# Design review: a nanobody against a bacterial Tox-PL-2 domain-containing protein

The surface covered by this nanobody combined helical stretches of a bacterial Tox-PL-2 domain-containing protein with neighbouring strands and loops. Nothing here was measured experimentally: both structures and binding effects were computed.

Target sequence: MTSANLHCQLSAIAKQFQIFECVPCAIALRQFLIEQRVFGKQISLFTGSIEDPFCNIYHERLQQNISVNGRHEAISVEIDGQELIFDNIHPEGISKVDWIDNLYCPAQDLGGSFQITETAF

Starting nanobody (VHH): QGQLVESGGGLVQPGGSLRLSCADAGSFSDAFAVGWYRQAPGKERELVARIDNGGSTEYADFVKGRFTISRDNAKSTLYLQMNSLKPEDTAMYYCAKKIPIGGRGVKRYWGQGTRVTVSA

The predicted pose of the binder on its target:
Amino acid sequence: MTSANLHCQLSAIAKQFQIFECVPCAIALRQFLIEQRVFGKQISLFTGSIEDPFCNIYHERLQQNISVNGRHEAISVEIDGQELIFDNIHPEGISKVDWIDNLYCPAQDLGGSFQITETAF
Amino acid sequence: QGQLVESGGGLVQPGGSLRLSCADAGSFSDAFAVGWYRQAPGKERELVARIDNGGSTEYADFVKGRFTISRDNAKSTLYLQMNSLKPEDTAMYYCAKKIPIGGRGVKRYWGQGTRVTVSA
């Protein structure tokens, strides 16, 4: 599979999912990559608390919350030597550093940061 | 709210070094994250490095260990040490701070930028 075709298909899959559907989006992307025998990582974010307001993940460009349970899921894959993140919010793929830069949770006001877990597949 | 002022840009040869500074006339204490961004001609502005209140840092992949972000809280100053500079690093460099709005939203404030030119 070419890099352009891989990118296009990941985008097409991710576009099927709405805001607040990050888990099914990540599952679909992961399943596709496994079927194509392409290595990737599942990226799990946690704010550190399920209690309001620390359970909110705000997306700066969308100017709204994309999570209200403190968690968000995405898929990382390398395309043309660059790590790209795909999720229900960024179906066209985005660099990891820009992906994090768009996200905010109130714990950051108190010196906290997102807890990030990466699981290879 | 204060005003952010970048300095330290200039013309440098490939392989050289520059140290950018960003002074906040107000205080960085109201920001939960501060960072350096760059914009090359004809390209979109992109994150170079950021540092949060907890001291955690993130770098863009193109940095590859060449740049180091740091902050001096006593001086309200953000720094970017840039080493092993390449022609591809030529851009306007901006600092920015991110301030929470009511604990559920964010506002980003930008400096006016400092130019970095890397050429033989």

On the target, the site comprised V97, D98, I100, D101, P106, Q108, D109 and L110 in helices, Y58 and E83 in strands, and E60, Y104 and G111 in loops. Numbering is sequential along each chain and follows no antibody scheme.

Each round made one replacement in the template, meaning the best nanobody so far, and was judged against it. The first template could not be placed reliably on the target.

## 1. R108N

The first replacement was R108N, in CDR3. The predicted outcome was a loss of affinity. A long, positive side chain became a short, neutral amide, but neither design had a dependable pose, so no contact could explain the result. The template was unchanged.

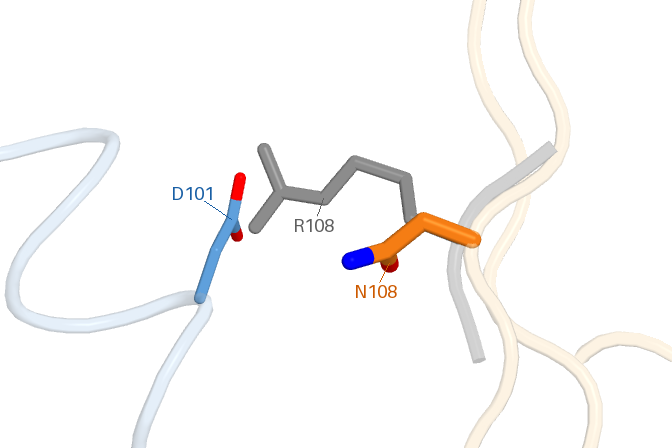
R108N near target D101, with the old binder laid onto the new pose, the old side chain in gray, the new one in orange and the target in blue. Each close-up shows one of several predicted models, with close polar atoms joined by dashes; a bond that most other predictions lack is treated as absent in the text.

## 2. P100A

After P100A in CDR3, the binder showed lower predicted affinity than the template. Alanine lifted proline's constraint on the backbone while offering only a methyl group. The binding position remained uncertain, leaving the loss unexplained, and the replacement was dropped.

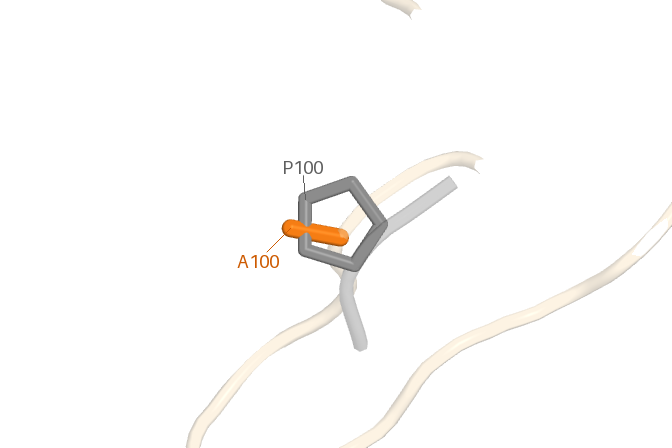
P100A, with the old binder laid onto the new pose and no target residue close enough to draw.

## 3. R50Y

With R50Y in CDR2, the modelled grip on the target loosened. A neutral aromatic ring took the place of a positive charge, but neither version settled into a trustworthy pose from which to read a cause. Arginine stayed.

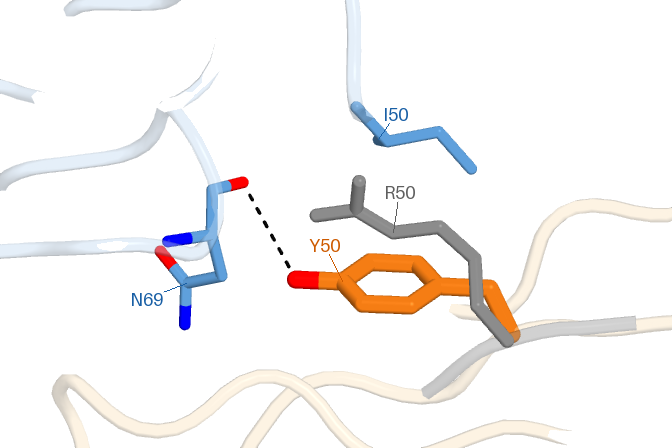
R50Y with target I50 and N69, the old binder laid onto the new pose.

## 4. P100S

This round made P100S in CDR3. The predicted outcome was a large gain of affinity. The binder now took a well-defined position, in which its S100 rested against target Y104 and hydrogen-bonded to target D109.

Alanine had also removed the proline, without benefit, so backbone freedom alone was an unlikely explanation. Serine's hydroxyl probably made the difference, offering a hydrogen bond to a carboxylate while remaining small enough to fit beside the aromatic ring. P100S entered the template.

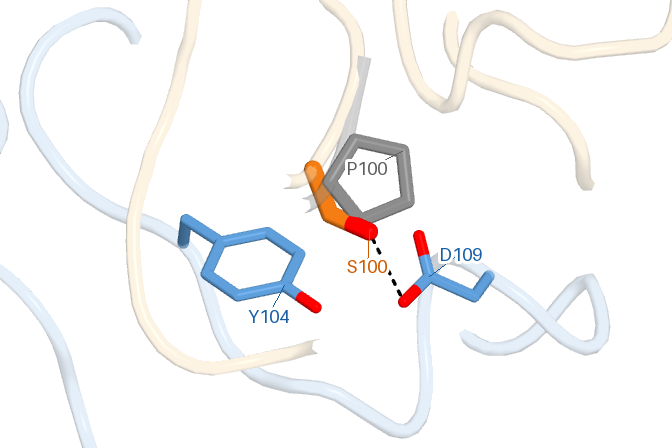
P100S with target Y104 and D109.

## 5. N53L

After N53L in CDR2, the binder gained predicted affinity over the template. Asparagine had hydrogen-bonded to the backbone of target D109 and touched target G111. Leucine gave up that bond and lay against both residues.

Elsewhere, binder framework residue Y37 came to rest against target D101, binder R50 lost its packing there, and binder D52 lost a hydrogen bond to target S113. Nonpolar coverage may have suited this patch better than the amide did, although the wider adjustment could also have contributed. The template became P100S/N53L.

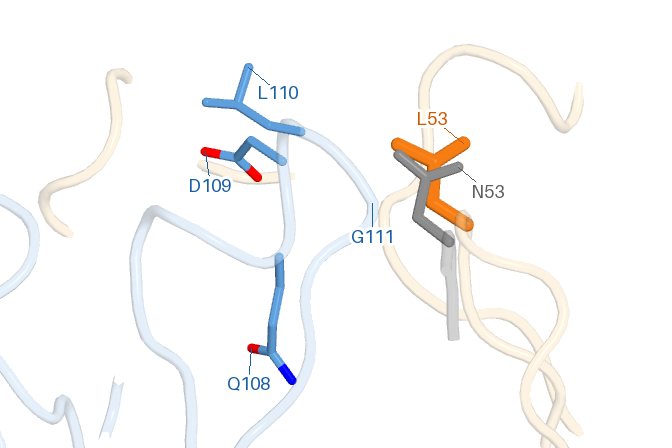
N53L with target Q108, D109, L110 and G111.

## 6. S100I

The computed grip of the S100I variant loosened sharply. In the template, this CDR3 serine hydrogen-bonded to target Y104 and D109 and sat against the tyrosine. With isoleucine, the binder could no longer be placed reliably. Of proline, alanine, isoleucine and serine, only serine offered a hydroxyl, which supported the idea that this position needed a small hydrogen-bonding group. Serine was retained.

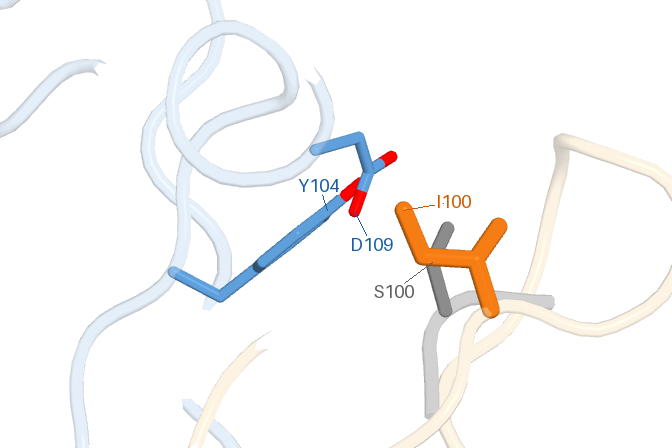
S100I with target Y104 and D109, the variant laid onto the template's pose.

## 7. K98Y

Next came K98Y in CDR3. The predicted outcome was a large loss of affinity. Lysine had formed salt bridges with target E60 and D101 and a hydrogen bond to the D101 backbone, whereas the variant had no convincing pose. A rigid, neutral tyrosine presumably could not stand in for a flexible cation between these acidic residues. The template kept K98.

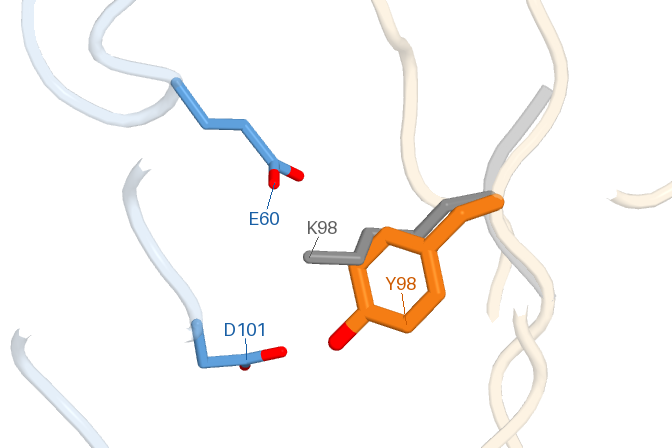
K98Y with target E60 and D101, the variant laid onto the template's pose.

## 8. R104Y

After R104Y in CDR3, predicted affinity was about level with the template. Arginine had only grazed target Y58, and tyrosine leaned on target P53 instead. This arginine therefore seemed to contribute little, and the new ring contact brought no clear advantage. The replacement was not carried forward.

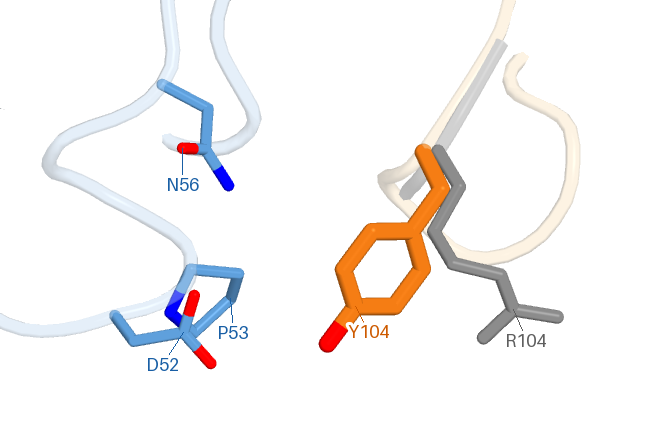
R104Y with target D52, P53 and N56.

## 9. F32Y

With F32Y in CDR1, the modelled grip neither tightened nor loosened appreciably. Both rings lay against target Y104 and Q108. The shared aromatic surface probably did the work, while the added hydroxyl was merely tolerated. Phenylalanine stayed.

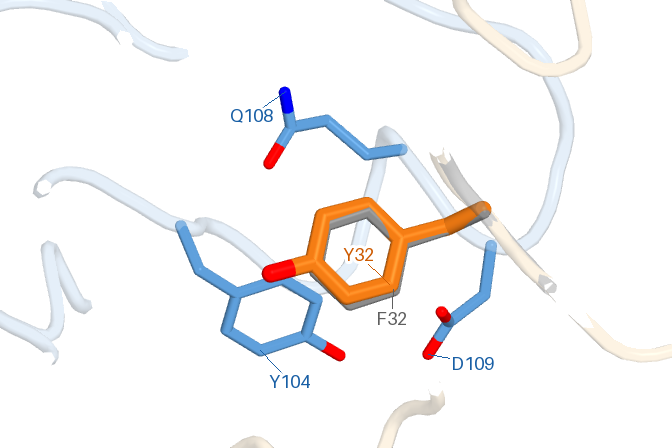
F32Y with target Y104, Q108 and D109.

## 10. G103F

The replacement here was G103F in CDR3. The predicted outcome was essentially unchanged affinity. Glycine had brushed target Y104, P106 and D109, while phenylalanine made fuller contact with target P53, P106 and D109. However, binder S100 lost its hydrogen bond to target Y104. The extra packing and the lost bond may have offset each other, and the template kept glycine.

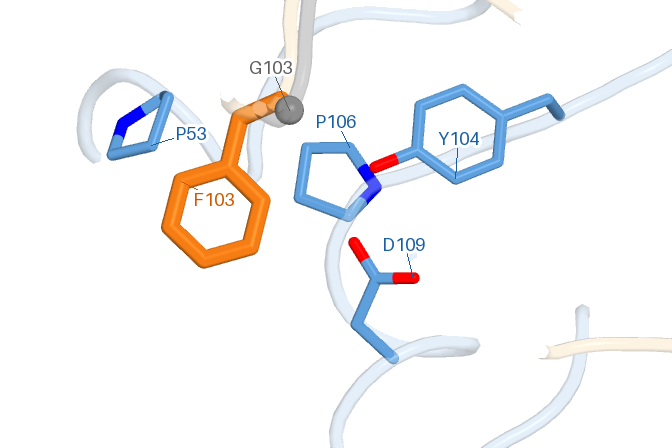
G103F with target P53, Y104, P106 and D109.

## 11. K98H

After K98H in CDR3, predicted affinity fell far below that of the template. The pose in which lysine bridged target E60 and D101 gave way to an uncertain one. Histidine is shorter and mostly uncharged at neutral pH. Together with the tyrosine result, this suggested that hydrogen-bonding ability was insufficient without lysine's charge and flexible reach. The replacement was dropped.

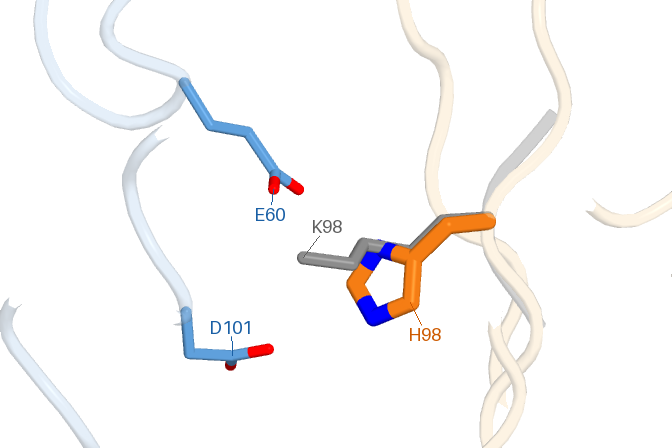
K98H with target E60 and D101, the variant laid onto the template's pose.

## 12. G105Y

The predicted grip of the G105Y variant loosened greatly. This CDR3 glycine had made only glancing contact with target Y58 and Y104, yet tyrosine left the binder without a reliable placement. Such light contacts did not explain the loss. The loop may have needed a backbone shape favored by glycine, or lacked room for a ring. Glycine was retained.

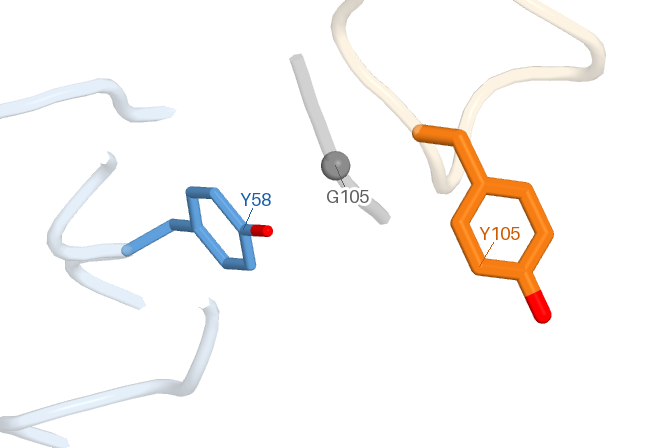
G105Y with target Y58, the variant laid onto the template's pose.

## 13. R108H

This round made R108H in CDR3. The predicted outcome was a large loss of affinity. In the template, binder R108 formed salt bridges with target E60 and D101, the same pair engaged by binder K98. The histidine variant had no dependable pose, plausibly because it lacked the length and steady charge to hold that pair. The template was unchanged.

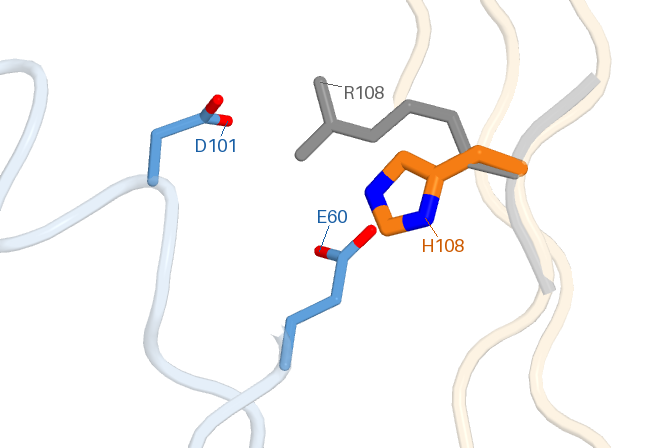
R108H with target E60 and D101, the variant laid onto the template's pose.

## 14. R50E

After R50E in CDR2, the binder showed a steep loss of computed affinity. Arginine had formed a salt bridge with target D101, and with glutamate the binding position became uncertain. Reversing the charge probably turned attraction into repulsion. The earlier loss with neutral tyrosine was also consistent with a need for positive charge, though it came from a poorly defined complex. R50 stayed.

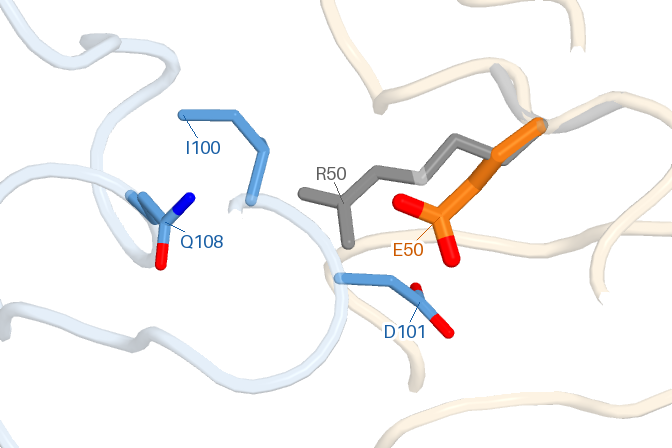
R50E with target I100, D101 and Q108, the variant laid onto the template's pose.

## 15. R108K

With R108K in CDR3, the modelled grip loosened markedly. Lysine preserved the charge that had paired with target E60 and D101, but the variant could not be positioned with confidence. Asparagine, histidine and lysine had all fared worse than arginine, suggesting that its reach and broad, flat guanidinium group were needed to span these carboxylates. The template kept R108.

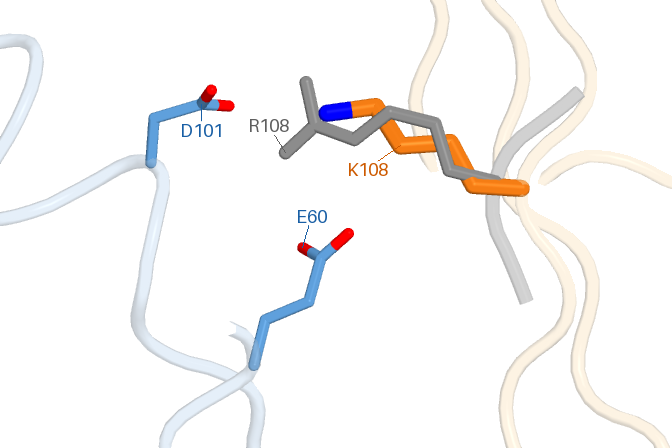
R108K with target E60 and D101, the variant laid onto the template's pose.

## 16. G54R

Next came G54R in CDR2. The predicted outcome was a gain of affinity. Glycine had scarcely reached target G111, whereas arginine lay against it and hydrogen-bonded to its backbone. Elsewhere, binder K98 gained packing against target E60, and binder R108 gained a hydrogen bond to the backbone of target D101.

The new arginine formed no salt bridge, so the benefit probably came from reaching an accessible stretch of backbone, perhaps helped by closer seating at the acidic pair. G54R entered the template.

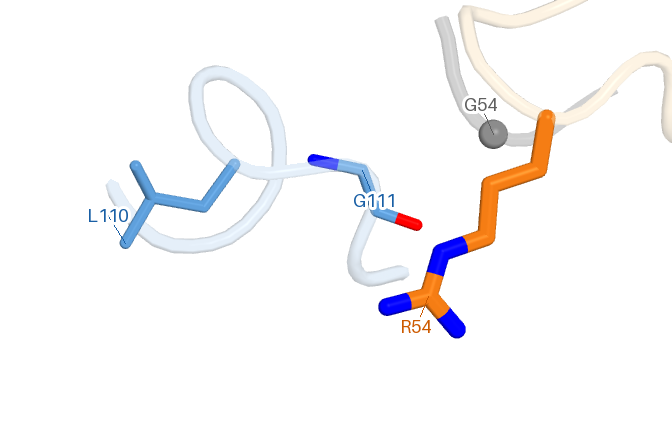
G54R with target L110 and G111.

## The resulting design

The highest-ranked variant was N53L/G54R/P100S. Its predicted binding was far better than that of the starting nanobody, and its interface was modelled with confidence.

Final sequence: QGQLVESGGGLVQPGGSLRLSCADAGSFSDAFAVGWYRQAPGKERELVARIDLRGSTEYADFVKGRFTISRDNAKSTLYLQMNSLKPEDTAMYYCAKKISIGGRGVKRYWGQGTRVTVSA

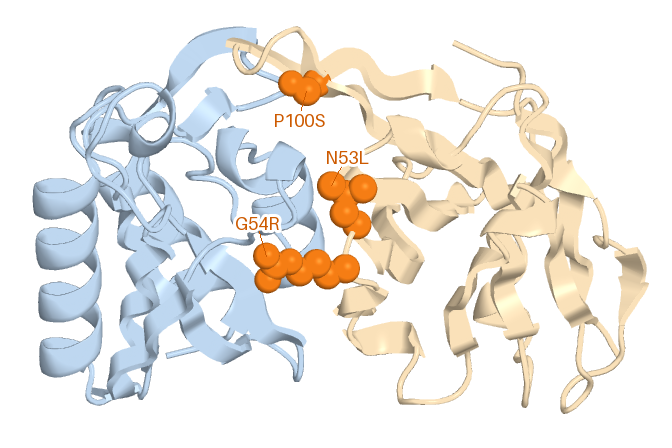
The whole final complex, with the target in pale blue, the binder in pale orange and the side chains of N53L/G54R/P100S as orange spheres.

## What this target wants from a binder

The predictions favored precisely placed positive charge around target E60 and D101. Binder K98 and R108 engaged both, and binder R50 added a salt bridge to D101. Every replacement tried at these positions lowered predicted affinity, even lysine at 108.

Beside target Y104 and D109, the predictions favored a small hydroxyl side chain, serine, at binder position 100. Binder F32 supplied aromatic packing nearby, and tyrosine served about equally well. Around target G111, the preferred binder residues were leucine at 53 for packing and arginine at 54 for reaching the backbone.

Other contacts appeared in the final model but were never varied. Binder V106 lay against target Y58, E60 and Y104. In the binder framework, Y37 hydrogen-bonded to target D101, while L47 covered target V97 and D101 and bonded through its backbone to target D98. Binder D61 sat near the like-charged target E83, a possible but untested liability.

Aromatic rings at binder positions 103 and 104 offered no clear predicted gain. The predictions argued against a bulky ring in place of binder G105, a nonpolar residue in place of binder S100, and any shortening, neutralizing or charge reversal of the basic side chains facing target E60 and D101.